Biochemist: What is the target, and how does the starting minibinder sit on it?

Target: MNESIQPRAIDIFSGAGGLSLGLHMAGWNVEAALEIDKYATKTYQQNFPNATIMNVDVSEIDFKQFQGIDLLAGGPPCQPFSVAGKQEAAKDLRDMLPQFIRAVKEAQPKAFLMENVRGLITPKHRTYALLAINQLEQLGYSVHWAVLDAASYGVPQHRERIFIVGVPKKTPFKFPNPTYGPQAPEPYVTVRRALNGVPADIPNNAIITYAKNPVLRPSPWAGLYVNGQGRALNMDEPSLTIPASAGGNRTHILDPDGILLEYHKHLMNGGVPRLGIVDNVRRLTVRESARLQSFPDTFDFTGPRSKQYAQIGNAVPPLLAEAVGMAIFKALFVTEIVKGKELEVAQATLF

Starting binder: SFNDDWDDFFTDEDKEKAEKLIKEHKEELEELYEEFKKKYKESGASQDDDEFIELLYEFIKKLSKLLGNPSIDIQMYQVQHNFYPILNQ

Modelled complex:
């Protein structure tokens, strides 16, 4: 093997670095990152000391300085698609998609990768997203998109995200096959498995109380039985989506003793709603939330606790980012070899 | 409706440019809309299906080319005000 040219990447909406970490794991050198949040920038710098981190608004950057880059990547933040947040979500799309297109136009990367929430392809937003995709194709790329569930790639969380990938014209591209799940070689990673041996951390002290007016559903994992937006996790399944919360009562709940399962049975049998504090349950810590996003225990989050929870909830899970990053790496640098009736993918080591 | 959520994002300049393009290409736009509607009916897809998204993308590509690849905002205005009211119930 010659001195290999490690493919060069930039991460233009880096956050704390979940996407960057996955790209590094896939063999990319993420040499620069751009992020507007100063706390996320400090977390990024601490975990990626060899990268140039820029605390900037992308609208102020001339991306021609990055010409020669192999991959331009970004997961722009998007406000929730709830009724209260729908206007801000549309504003985020209108503000961020043109900036991504401009970044691609100016930097002229070999490939690009954009990640966003599944809501991008809902009827409210999909026309705008498809118009943006068409403009990216007009820049000379073959553009592909898919919704991927992080749980299918070993993340202990059901987290659906859309990925939009551009590769050169005539370059075949295929999103990574699921490696975990019912039709894959490995079963999903459960909350119980993921949190086994998790490092001790500062507790989330937000109290958990029975909801005054519980909303009962046949499933014990549906409905509203406690205060706040956090929900009890099924320990034997992947986690619910980890939100970009500020912590407190918006983080999910661990119930290893089945207290809330028993309460659901109580309500289903016509029992009177309970009041007061729910004993022997607790909310996720930062380290637990990071594990459920597939961050290694060695990844350090900095800043106030609320900012650390937000950094984790905003992140692309590193294992999901790795899977997509590897697919792009293979598309650009690995030539398929046809052997009779079989196809094999070989590393592109013959530069 | 969900289409009304976008109305606040169009500038008067975008609206004016979009309306000018609509007038200039009225007959071709009507033919394009009818082609899409025919394909949609023949597909049997619901608007939630991947097949509908692919049909919509093919329509968007033809629309962009017909209109001379104007800005996303101009094209979004045109689709929202002239296509979706005809297609959506």
């Amino acid at each position: 093997m010659n001195e290999s040219i490690q493919p060069r990447a930039i991460d233009i909406f880096s956050g704390a670095g979940g996407l960057s970490l996955g790209l590094h794991m896939a063999g990319w050198n993420v040499e620069a990152a751009l992020e507007i949040d100063k706390y996320a920038t400090k977390t990024y710098q601490q975990n990626f000391p060899n990268a140039t981190i820029m605390n900037v608004d992308v609208s102020e950057i001339d991306f021609k300085q990055f010409q020669g880059i192999d991959l331009l990547a970004g997961g722009p933040p998007c406000q929730p698609f709830s009724v209260a947040g729908k206007q801000e979500a549309a504003k985020d799309l209108r503000d961020m998609l043109p900036q991504f297109i401009r970044a691609v136009k100016e930097a002229q990367p070999k490939a690009f990768l954009m990640e966003n929430v599944r809501g991008l392809i809902t009827p409210k937003h999909r026309t705008y997203a498809l118009l943006a995709i068409n403009q990216l194709e007009q820049l000379g790329y073959s553009v592909h998109w898919a919704v991927l569930d992080a749980a299918s790639y070993g993340v202990p969380q059901h987290r659906e995200r859309i990925f939009i990938v551009g590769v050169p014209k005539k370059t075949p591209f295929k999103f990574p096959n699921p490696t975990y799940g019912p039709q894959a070689p490995e079963p999903y990673v459960t909350v119980r498995r993921a949190l086994n041996g998790v490092p001790a951390d500062i507790p989330n002290n937000a109290i958990i109380t029975y909801a005054k007016n519980p909303v009962l559903r046949p499933s014990p994992w549906a409905g509203l039985y406690v205060n706040g937006q956090g929900r009890a996790l099924n320990m034997d399944e992947p986690s619910l989506t980890i939100p970009a919360s500020a912590g407190g009562n918006r983080t999910h709940i661990l119930d290893p003793d089945g207290i809330l399962l028993e309460y659901h049975k109580h309500l289903m049998n016509g029992g009177v709603p309970r009041l007061g504090i729910v004993d022997n349950v607790r909310r996720l810590t930062v380290r637990e939330s990071a594990r459920l996003q597939s961050f290694p225990d060695t990844f350090d989050f900095t800043g106030p606790r609320s900012k650390q929870y937000a950094q984790i909830g905003n992140a692309v899970p590193p294992l999901l980012a790795e899977a997509v990053g590897m697919a792009i790496f293979k598309a650009l640098f690995v030539t398929e070899i046809v052997k009779g009736k079989e196809l094999e993918v070989a590393q592109a080591t013959l530069f | 409706s969900f289409n009304d959520d976008w109305d606040d994002f169009f500038t008067d300049e975008d609206k004016e440019k979009a309306e000018k393009l609509i007038k200039e290409h009225k007959e071709e736009l009507e033919e394009l809309y009818e082609e899409f509607k025919k394909k949609y009916k023949e597909s049997g897809a619901s608007q939630d299906d991947d097949e509908f998204i692919e049909l919509l993308y093919e329509f968007i590509k033809k629309l962009s080319k017909l209109l001379g690849n104007p800005s996303i905002d101009i094209q979004m205005y045109q689709v929202q005000h002239n296509f979706y009211p005809i297609l959506n119930q």

Structural biologist: It is a bacterial cytosine-specific methyltransferase. All structures and outcomes here are computed predictions, untested by experiment. The binder's N-terminal loop lays Trp6 against target His125 and Tyr128, and Phe9 against target Ala90, Lys91 and Arg94. Its second and third helices cover the target helix bearing Thr127, Leu130 and Leu131. Each variant is compared with its parent, the best design so far.

Biochemist: Does Y57L+I72L help or hurt?

Structural biologist: It is predicted to hurt. In helix 2, Tyr57 spans target Leu130, Ile133, Asn134 and Trp145 and hydrogen-bonds to Glu137; leucine keeps only Leu130. That loss may outweigh the new reach of Leu72, in helix 3, to target Pro98 and Ile101.

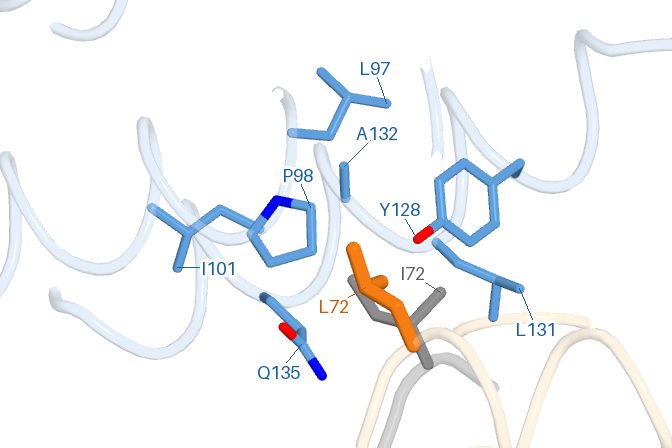
I72L near target Pro98, Ile101 and Tyr128, with the old side chain gray, the new orange and target residues blue. Here and below, any dashes link polar atoms that lie close in one sampled model; a bond that most other predictions lack is treated as absent in the text.

Biochemist: Tell me if F9L+P70K compromises binding.

Structural biologist: Yes, predicted binding is compromised. Leu9 keeps the ring's partners and loop residue Lys70 adds a backbone hydrogen bond with target Gln135, but binder Asn69 loses its bond to target Gln138. The contacts offer no clear explanation.

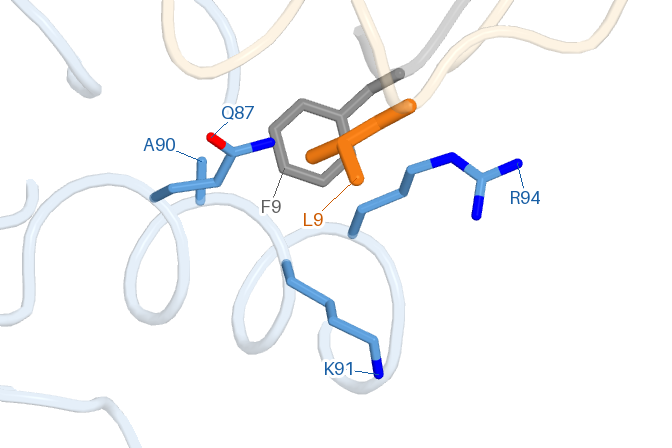
F9L beside target Ala90, Lys91 and Arg94.

Biochemist: If you tried D5E+D48E, what would you anticipate?

Structural biologist: A predicted improvement, making this the parent. Loop residue Asp5 forms a salt bridge with target Lys124; the longer Glu5 instead reaches Ala90 and hydrogen-bonds to His125. Position 48 has no steady contact either way, so Glu5 is the likelier contributor, though it isn't isolated.

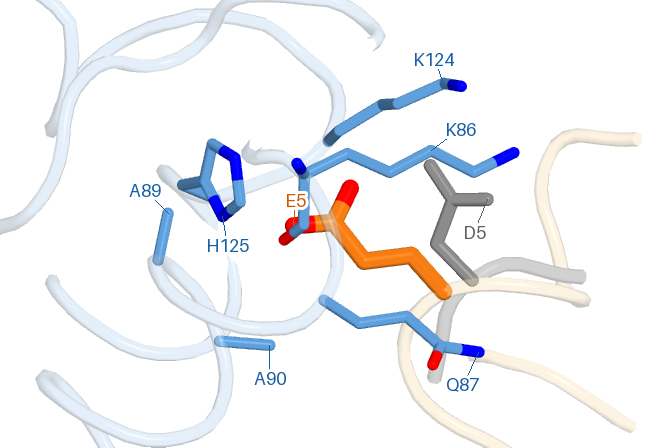
D5E among target Lys86, Ala90, Lys124 and His125.

Biochemist: Does E54M+N69R weaken the interaction?

Structural biologist: No, the modelled interaction is essentially unaffected, and the parent stays. Met54 in helix 2 settles against target Trp145, which glutamate only grazes, while Arg69 preserves the loop's hydrogen bond to target Gln138.

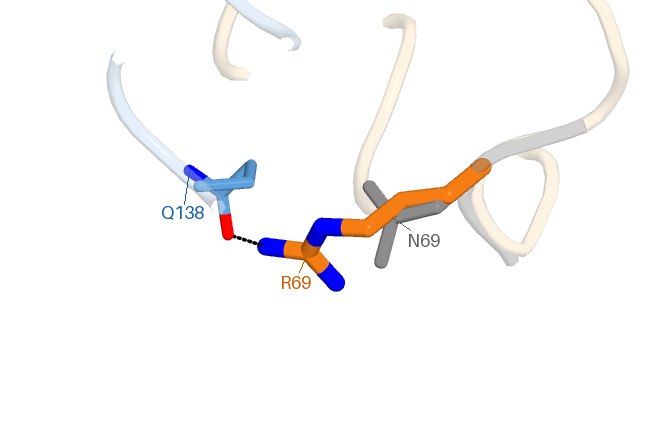
N69R beside target Gln138.

Biochemist: Does W6L+I53L+I72N weaken binding?

Structural biologist: Yes, in the prediction. Leu6 loses tryptophan's broad packing and its hydrogen bond to the target's Lys124 backbone. Polar Asn72 bonds to target Gln135 but leaves Tyr128 and Ala132. Wider packing by Leu53 in helix 2 apparently cannot compensate.

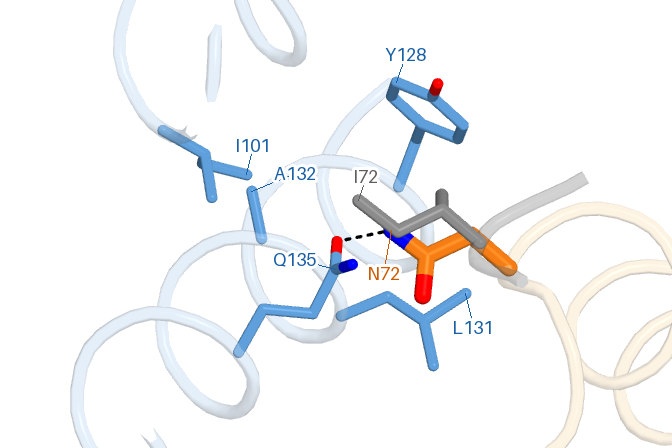
I72N near target Tyr128, Leu131, Ala132 and Gln135.

Biochemist: Does F9Y+L56I+D73E help or hurt?

Structural biologist: It hurts predicted binding badly. Tyr9 trades target Ala90 and Lys91 for a hydrogen bond to Tyr128, and Ile56 in helix 2 loses target Arg126. In helix 3, Glu73 drops aspartate's salt bridge to target Arg94, suggesting that geometry matters as well as charge.

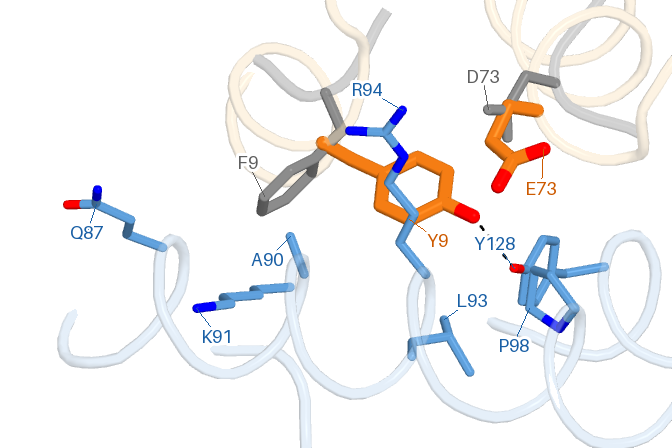
F9Y+D73E around target Arg94, Pro98 and Tyr128.

Biochemist: Tell me if E5D+L56A+S64F compromises binding.

Structural biologist: Yes, severely, as computed. The binder cannot be placed reliably, so its new contacts are unknown. Besides reverting position 5, the variant trims nonpolar Leu56 and removes the Ser64 hydroxyl that bonds to target Asn134; any of these could contribute.

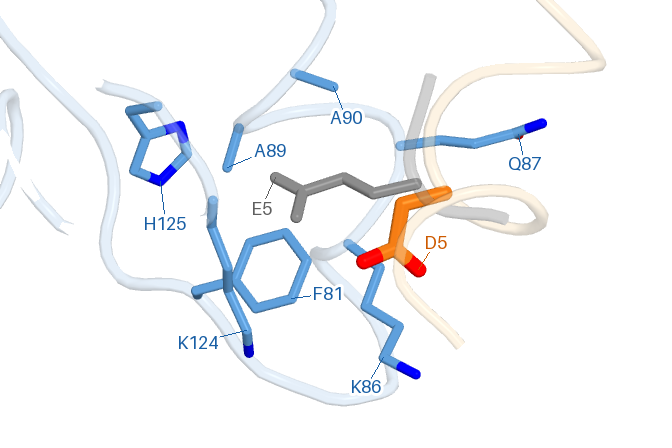
E5D with target Lys86, Lys124 and His125.

Biochemist: What would you anticipate from D8P+L29V+V79Y?

Structural biologist: Better predicted binding, and this becomes the parent. In helix 3, Val79 touches only target Thr127, whereas tyrosine also covers Leu131. That may outweigh two lost hydrogen bonds, from binder Asp8 to target Gln87 and binder Tyr84 to target Thr127. Position 29, in helix 1, stays off the interface. The three effects cannot be separated.

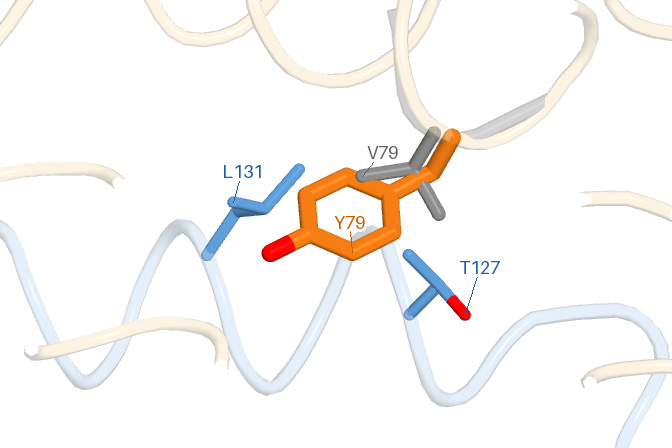
V79Y beside target Thr127 and Leu131.

Biochemist: Does P8Y+Q75N weaken the interaction?

Structural biologist: Yes, the modelled interaction weakens greatly. Tyr8 loses proline's faint touch on target Gln87, and binder Glu5 loses its bond to target His125. Asn75, in helix 3, still meets target Leu131. Perhaps proline's rigidity helps organize the loop, though the shorter side chain at 75 could also matter.

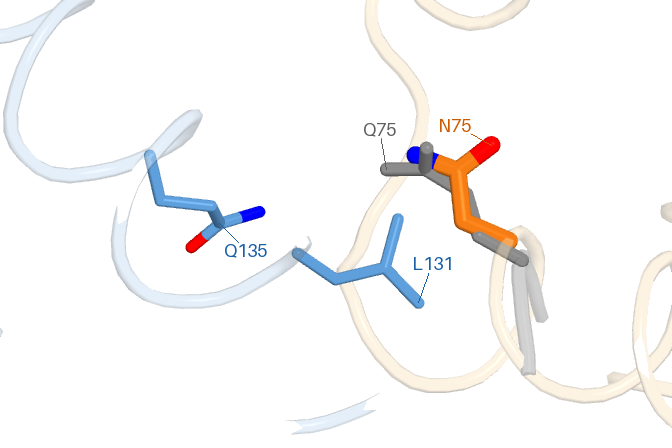
Q75N near target Leu131 and Gln135.

Biochemist: Does F2L+Q75M weaken binding?

Structural biologist: Yes, it is predicted to. Near the N-terminus, Leu2 gains a contact with target Lys124, and Met75 rests on target Leu131 as glutamine does. These contacts don't explain the decline.

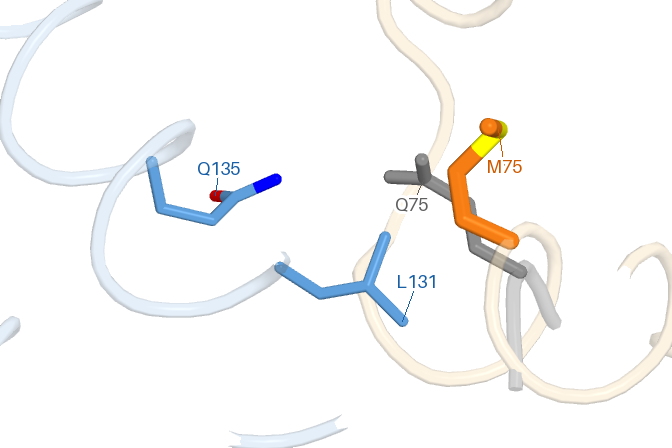
Q75M beside target Leu131 and Gln135.

Biochemist: Does E54P+Q80L help or hurt?

Structural biologist: It hurts greatly in the prediction, leaving no trustworthy arrangement of the complex. Neither original residue steadily contacts the target. Proline lacks a backbone amide hydrogen, so it may disrupt helix 2 near the binder's Ile53 and Tyr57, although Leu80 in helix 3 could share the blame.

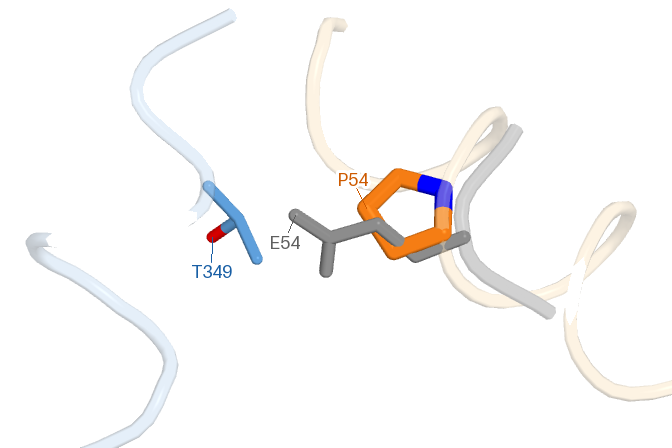
E54P with target Thr349.

Biochemist: Tell me if L56S+K61R+D73Y compromises binding.

Structural biologist: Yes, predicted binding falls sharply, again without a dependable placement. Serine removes the nonpolar side chain lying on target Leu130, and tyrosine removes the charge paired with target Arg94. Both seem likelier causes than changing Lys61, which only brushes target Asn134 and Glu137.

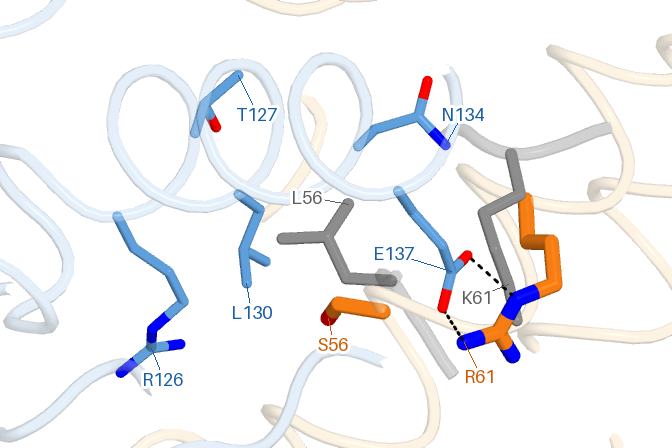
L56S+K61R with target Leu130, Asn134 and Glu137.

Biochemist: If you tried F2L+D14E+Q75M, what would you expect?

Structural biologist: A computed decline. Glu14 in helix 1 gains a salt bridge to target Arg94, Met75 keeps target Leu131, and Leu2 finds no lasting partner. Nothing in those contacts accounts for the result.

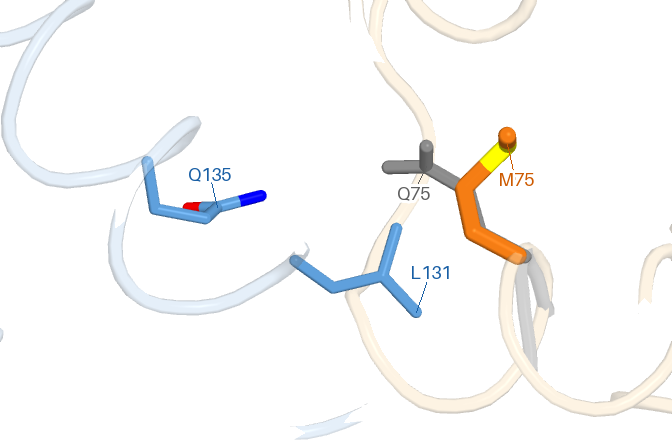
Q75M near target Leu131 and Gln135.

Biochemist: Does F2L+Q75M+Q78M weaken the interaction?

Structural biologist: No, the predicted interaction is about the same, so the parent stays. Leu2 skims target Lys124 and Met75 remains on target Leu131. Since F2L+Q75M alone fares worse, Met78 in helix 3 seems to compensate, presumably indirectly, as it makes no steady target contact.

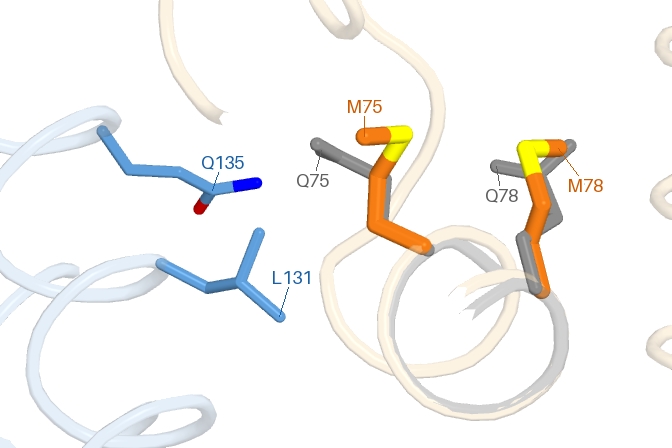
Q75M+Q78M with target Leu131 and Gln135.

Biochemist: Does D14E+Q75M weaken binding?

Structural biologist: Yes, as modelled. Glu14 again pairs with target Arg94, and Met75 still meets target Leu131. The cause is unclear, but no variant carrying Met75 beats the parent, hinting that glutamine suits this position.

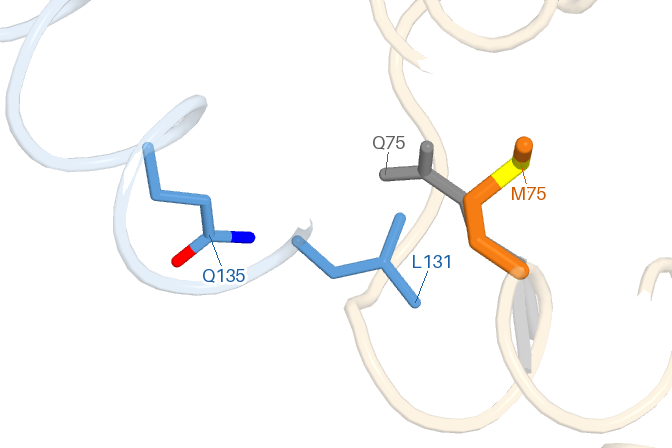
Q75M alongside target Leu131 and Gln135.

Biochemist: Does W6K+I72T+M76F help or hurt?

Structural biologist: It is expected to hurt, and the binder shifts. Lys6 loses tryptophan's hold on target Ala90, Leu93 and Tyr128. Thr72 trades target Leu131 and Ala132 for a hydrogen bond to Gln135, while Phe76 in helix 3 swaps target Thr127 for Phe81. Lost nonpolar packing is a plausible cause.

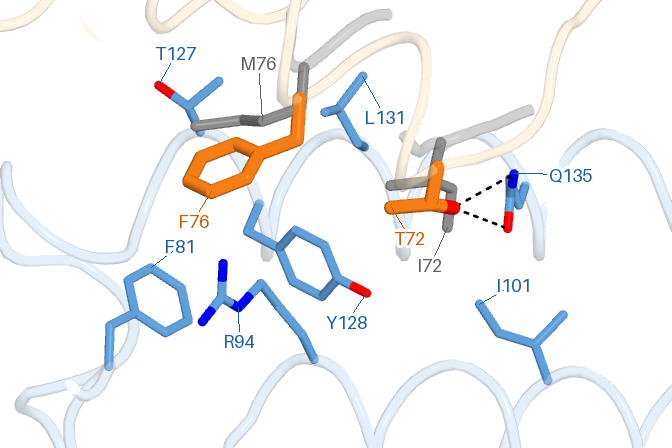
I72T+M76F among target Phe81, Tyr128, Leu131 and Gln135.

Biochemist: Which design comes out best?

Structural biologist: The one carrying D5E+D48E and D8P+L29V+V79Y. It is predicted to bind better than the start, with a confidently modelled interface.

Final binder: SFNDEWDPFFTDEDKEKAEKLIKEHKEEVEELYEEFKKKYKESGASQEDDEFIELLYEFIKKLSKLLGNPSIDIQMYQYQHNFYPILNQ

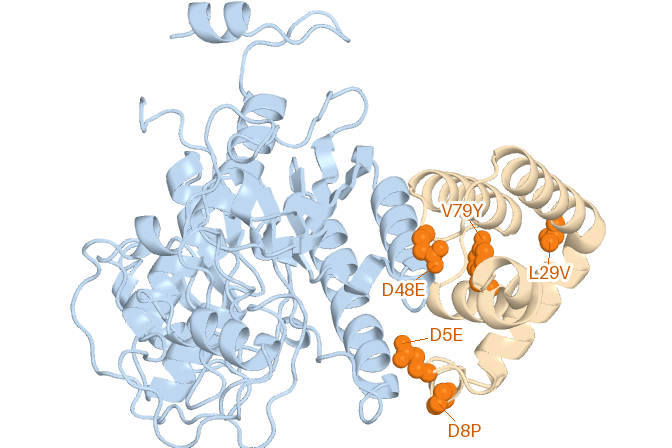
The final complex, with the target pale blue, the binder pale orange and side chains that differ from the start as orange spheres.

Biochemist: So what does this target want from a binder?

Structural biologist: The predictions favor broad nonpolar cover of target Leu130 and Leu131, supplied by binder Ile53, Leu56, Ile60, Ile72 and Met76, with large aromatics at 57 and 79. In the binder's loop, they favor Trp6 and Phe9 around target Ala90, a glutamate at 5 that reaches target His125, and proline over tyrosine at 8. Polar links complete the interface: binder Asp73 to target Arg94, binder Tyr57 to target Glu137, and binder Ser64 to target Asn134.

They disfavor replacing those aromatics, putting small residues at 56 or polar ones at 72, altering Asp73 or Gln75, and placing proline at 54 in helix 2. Because substitutions come in groups, these preferences are inferences. An added hydrogen bond or salt bridge is no guarantee of better predicted binding, especially when packing is lost along the way.